User: The target is a Cd(II)/Pb(II)-responsive transcriptional regulator: MKIGEISKSSLVPVETIRYYEKIGLLPKPDRDASGYRAYRNVHLDRLLFIKRCRNLDMAQDEIRELLRLSENPEADCQEVDALLARHLNHVRDRLTELANLEKNLQQLQKACSDAGTVQDCGILGGLSSELDDLHNTRSDHGNHVPGTHGPGKS

The starting minibinder is: SPALRSLAEALEQIARGEGPTNLRELREFRRFLVEEFREEGPTPEERRAFYESMDRAFLERARRLLARERAAQ

Where do they meet?

Advisor: The binder's first two helices cover the target's P13 to K22 stretch. Its second helix, the preceding loop and its third helix reach a polar patch including target R54, D57, Q60, D61 and R94. All structures and outcomes here are computed, with no experimental confirmation.

User: Does mutating the binder with T21H/F29Y/R70W make it better or worse?

Advisor: Worse, by prediction. Loop residue T21 rests against target D57, F29 lies on target Y19, and R70 grazes the target's C-terminal region. The variant has no reliable placement, and no single mutation can be blamed.

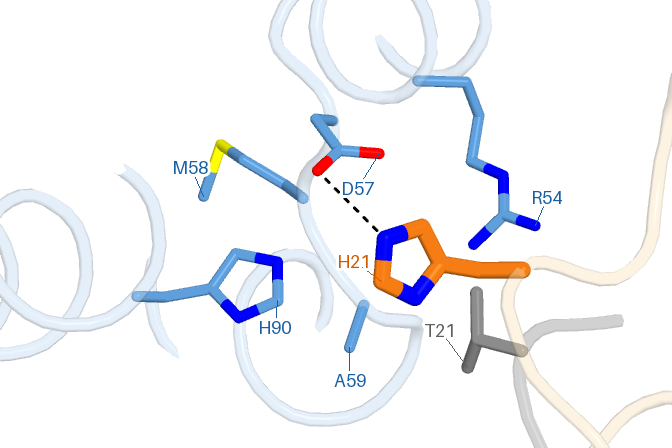
T21H near target R54, D57 and M58, with the old side chain gray, the new one orange and target residues blue. In every panel, a dashed line is a polar contact in that particular model; some don't hold up in repeat predictions, and the text doesn't count them.

User: Does L33F/R70D reduce affinity?

Advisor: Yes, predicted affinity falls. L33 in helix 2 touches target E15, while R70 in helix 3 brushes target D133. A larger ring could crowd the former and an acid repel the latter, but the variant's position is too uncertain to tell.

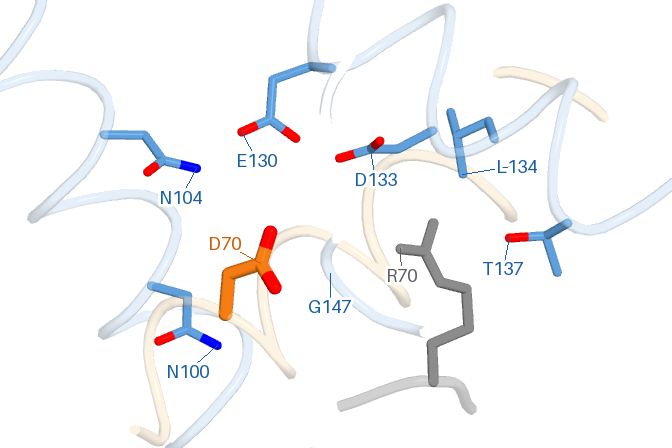
R70D overlaid on the earlier pose, near target D133, L134 and T137.

User: Would L23F/E36K be a stronger or weaker candidate?

Advisor: Weaker, the prediction suggests, with no dependable pose. Both sit in helix 2, where L23 has no steady target contact. E36 pairs with target R18 despite nearby E15, so lysine may trade one repulsion for another while losing a salt bridge.

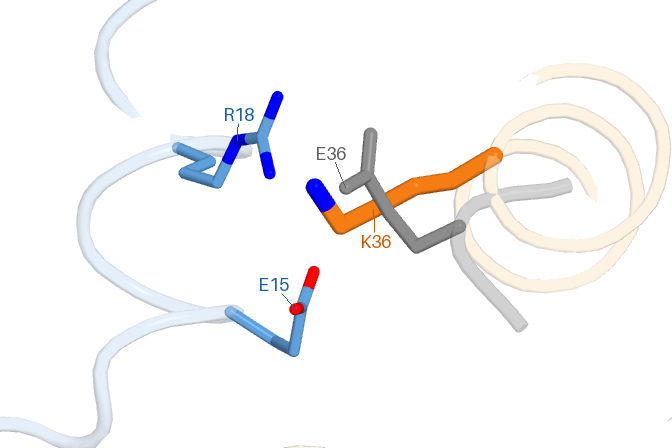
E36K beside target E15 and R18.

User: Is R68H better or worse?

Advisor: It is modelled as worse. R68 reaches from helix 3 to form a salt bridge with target D57 and lies against R94 and E97. The variant cannot be placed reliably; shorter, mostly neutral histidine probably cannot maintain that bridge.

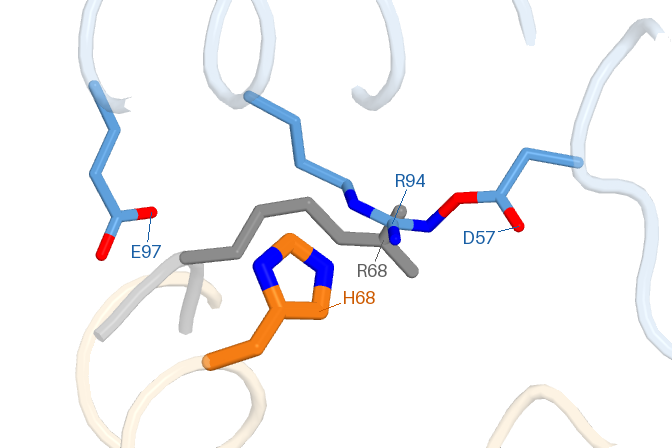
R68H among target D57, R94 and E97.

User: Does Q13R cost affinity?

Advisor: Yes, computed affinity drops, and the docking becomes uncertain. Q13 in helix 1 touches target P13 and hydrogen-bonds to T16. Arginine may be too long for that spot.

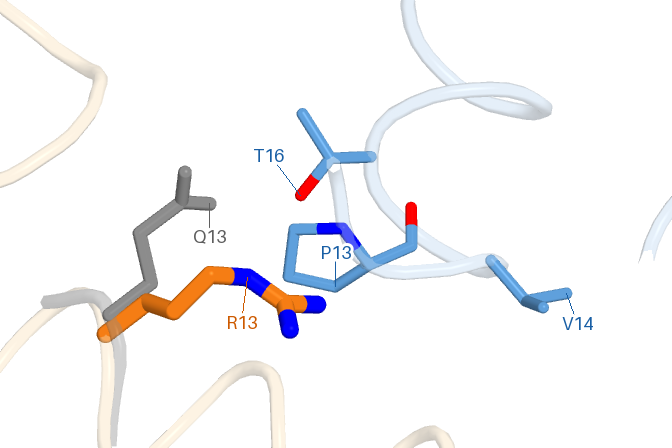
Q13R overlaid on the earlier pose, near target P13, V14 and T16.

User: Is S6R/A71L stronger or weaker?

Advisor: Stronger, by prediction, so it becomes the current lead. In helix 1, serine's hydrogen bond to target E15 gives way to an arginine salt bridge, with added contact to V14, although target R18 is close. In helix 3, A71 only grazes target N100, whereas leucine rests on L101. The pose shifts, and either mutation could contribute.

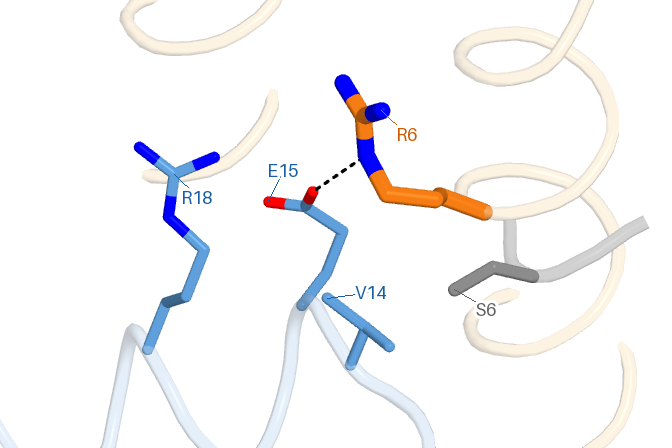
S6R beside target V14, E15 and R18.

User: Does R27V make the current lead better or worse?

Advisor: Far worse in the prediction, with no trustworthy pose. R27 has no steady target contact, so the contacts don't explain it. Valine's poor helix propensity might unsettle helix 2.

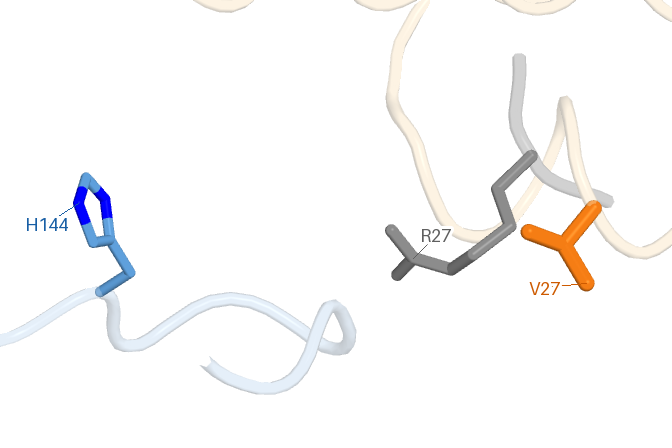
R27V near target H144.

User: Does Q13D/F32L/F37D lower affinity?

Advisor: Yes, predicted affinity falls sharply, and no clear pose remains. Q13 hydrogen-bonds to target T16, F32 lies across target R18, Y19 and K22, and F37 touches target E15. Losing aromatic surface and putting an acid near E15 could both hurt.

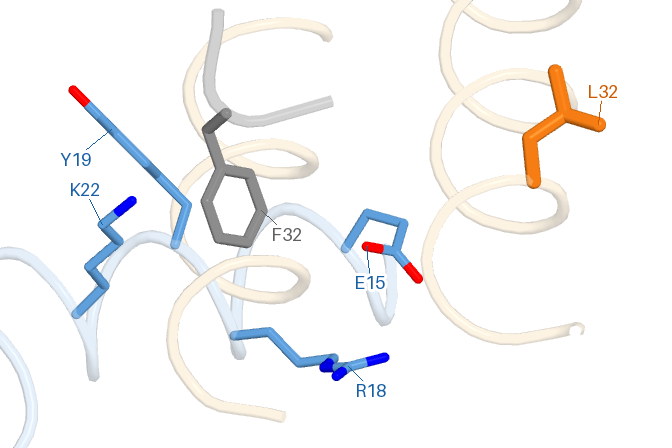
F32L overlaid on the earlier pose, near target R18, Y19 and K22.

User: Would L7F be stronger or weaker?

Advisor: Much stronger, as modelled, and it becomes the current lead. L7 in helix 1 has no steady target contact, while phenylalanine reaches target E15 and the pose shifts. The ring plausibly covers the nonpolar part of that glutamate.

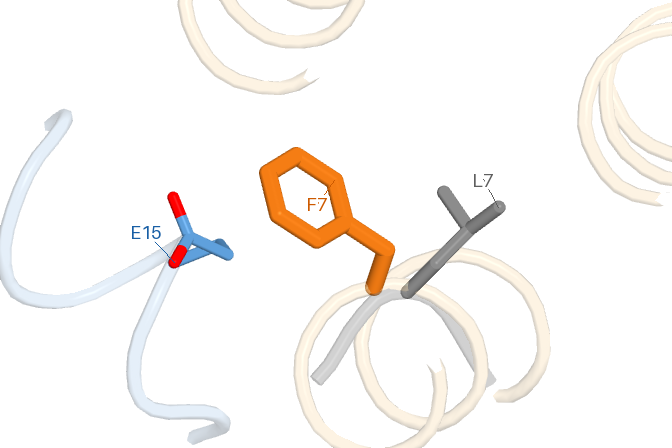
L7F beside target E15, with the old binder overlaid on the new pose.

User: Is G19D/E28M/L71I better or worse?

Advisor: It is predicted to be far worse and has no settled placement. The backbone of loop residue G19 hydrogen-bonds to target R54, E28 skims target Y19 and Q60, and L71 now touches target E97. Replacing glycine may distort the loop, though this round cannot isolate that.

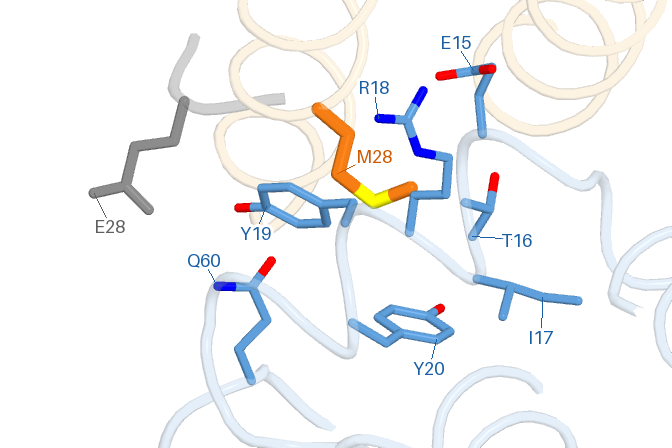
E28M overlaid on the earlier pose, near target Y19 and Q60.

User: Does R70W alone reduce affinity?

Advisor: Yes, computed affinity decreases. R70 has no steady target contact in the current lead, whereas tryptophan lies against target L127 and L134, and binder A72 gains contact with target E97. These added contacts don't explain the decline.

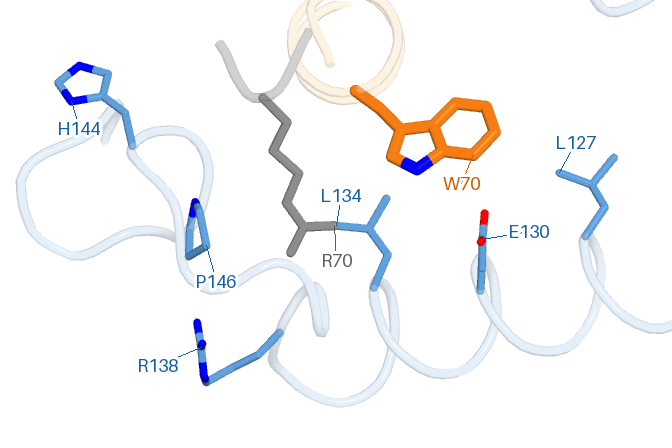
R70W near target L127, E130 and L134.

User: Is E25Y a stronger or weaker candidate?

Advisor: Much weaker by prediction, with no reliable docking. E25 in helix 2 forms a salt bridge with target R54, fits against A59 and Q60, and hydrogen-bonds to the Q60 backbone. Bulky, neutral tyrosine probably cannot reproduce that network.

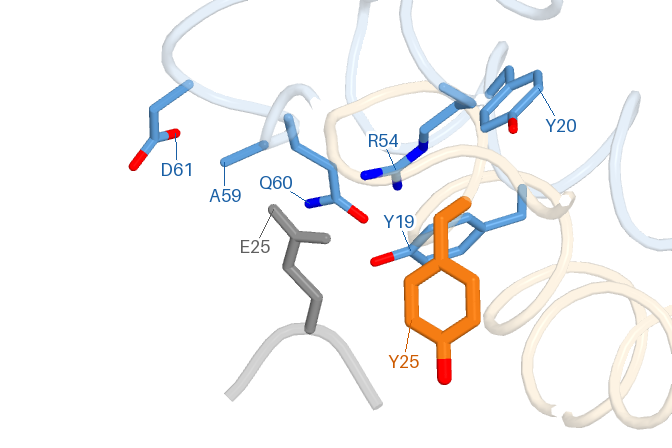
E25Y overlaid on the earlier pose, near target R54, A59 and Q60.

User: Does P20H/E36K/R68H make it better or worse?

Advisor: Far worse, as computed, and the pose is unresolved. P20 in the loop only brushes target R54, but the other mutations remove the acid paired with target R18 and the base paired with target D57. R68H already fares poorly alone.

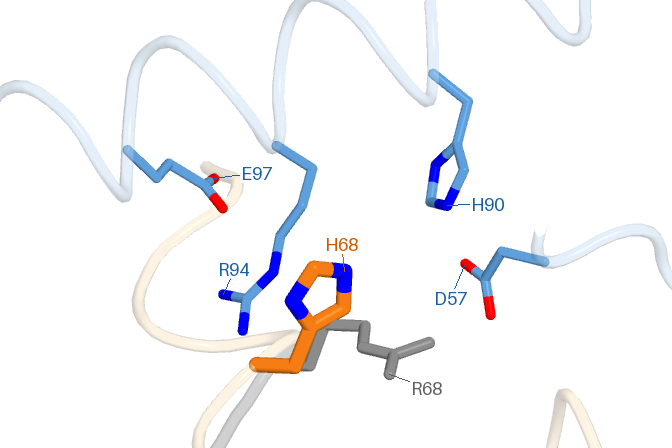
R68H overlaid on the earlier pose, near target D57, R94 and E97.

User: Does Q13A/E52R/L66E decrease affinity?

Advisor: No, predicted affinity rises, making this the current lead. Alanine gives up the hydrogen bond to target T16 and only skims P13, so that bond appears dispensable. Positions 52 and 66 in helix 3 have no steady target contact before or after. The contacts leave the gain unexplained.

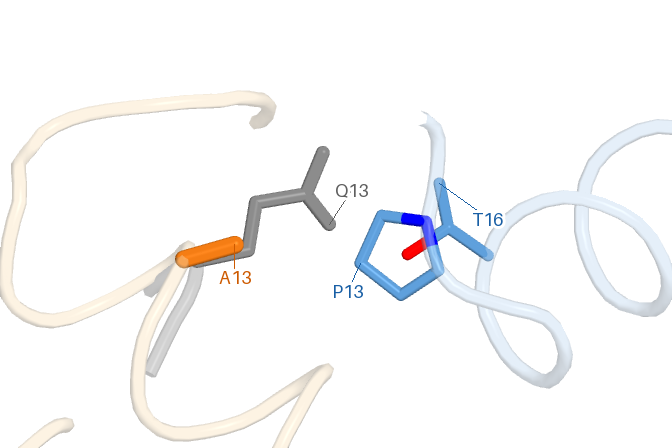
Q13A beside target P13 and T16.

User: Would F32R be stronger or weaker?

Advisor: Much weaker in the prediction, with no credible placement. Arginine removes the ring lying on target Y19 and probably puts positive charge between target R18 and K22.

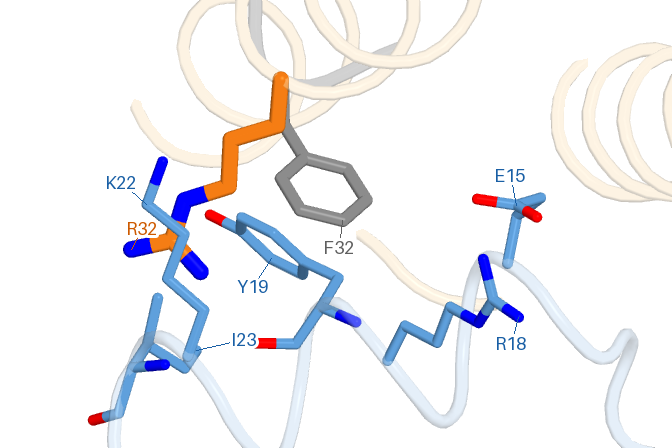
F32R overlaid on the earlier pose, near target R18, Y19 and K22.

User: Is F32V better or worse?

Advisor: It is modelled as worse. Valine still touches target Y19 and K22 but no longer R18. Binder L33 loses contact with target E15, and a new salt bridge from binder E40 to target R18 does not make up the difference. Valine seems too small to cover this surface.

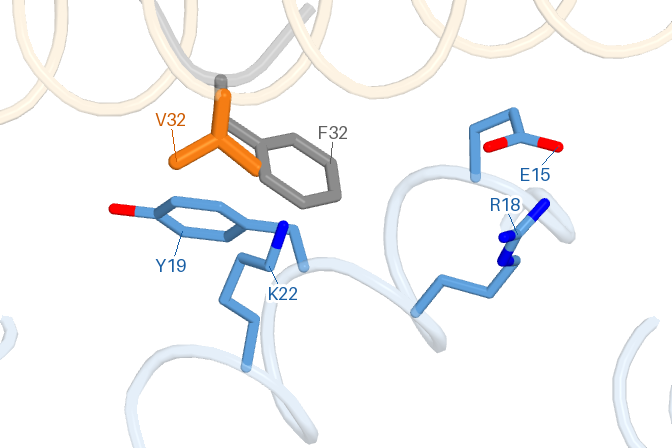
F32V beside target R18, Y19 and K22.

User: Does L71A reduce affinity?

Advisor: No, predicted affinity holds about steady, and the current lead keeps leucine. Alanine loses the contact with target E97 at little cost. That hints that S6R drives the earlier joint gain, although the pose and sequence have since changed.

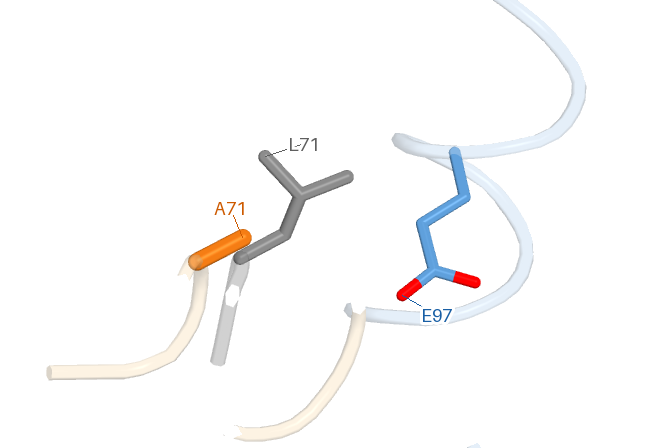
L71A near target E97.

User: Is S53L stronger or weaker?

Advisor: Neither; it is computed as about equivalent and is not carried forward. Neither side chain at this helix 3 position steadily touches the target. Elsewhere, binder T21 gains contact with target M58, while binder L33 loses contact with target E15.

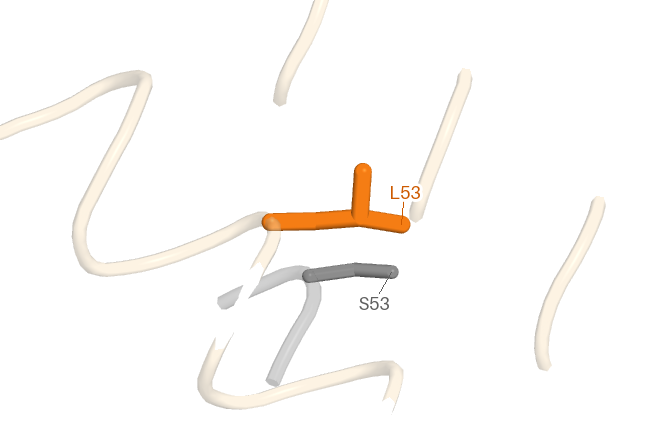
S53L, with no target residue close enough to be drawn.

User: Which design is best overall, and what does this target want?

Advisor: The best carries S6R/L7F/Q13A/E52R/L66E/A71L and is predicted to bind far better than the start, with a confidently modelled interface. Its sequence is: SPALRRFAEALEAIARGEGPTNLRELREFRRFLVEEFREEGPTPEERRAFYRSMDRAFLERARRLEARERLAQ

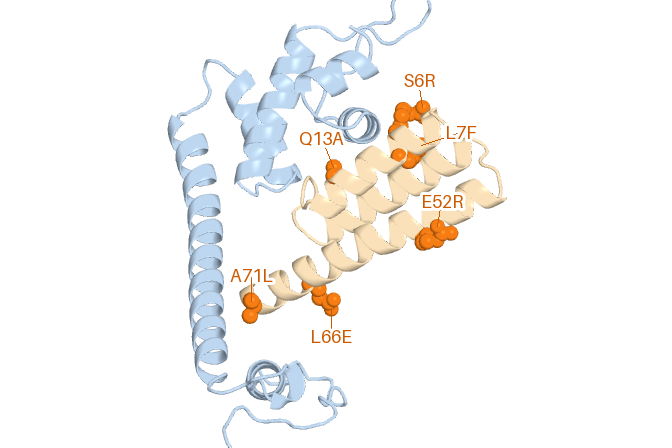
The final complex, with the target pale blue, the binder pale orange and side chains that differ from the start as orange spheres.

The predictions favor surrounding target E15 with an arginine at binder position 6 and an aromatic ring at 7, with L33 alongside. They favor phenylalanine at 32 across target R18, Y19 and K22. Binder F29 also lies on target Y19, and binder E35 pairs with target K22, though neither is tested alone.

At the polar patch, they favor complementary charges: glutamate at binder position 25 for target R54 and arginine at 68 for target D57. The salt bridge from binder R24 to target D61 and the backbone bond from binder G19 to target R54 persist in the best design. Alanine suffices at binder position 13, while 53 and 71 tolerate the swaps tried.

The predictions argue against arginine at 13, valine at 27, a small or positive side chain at 32, tryptophan at 70, and giving up the charges at 25 or 68.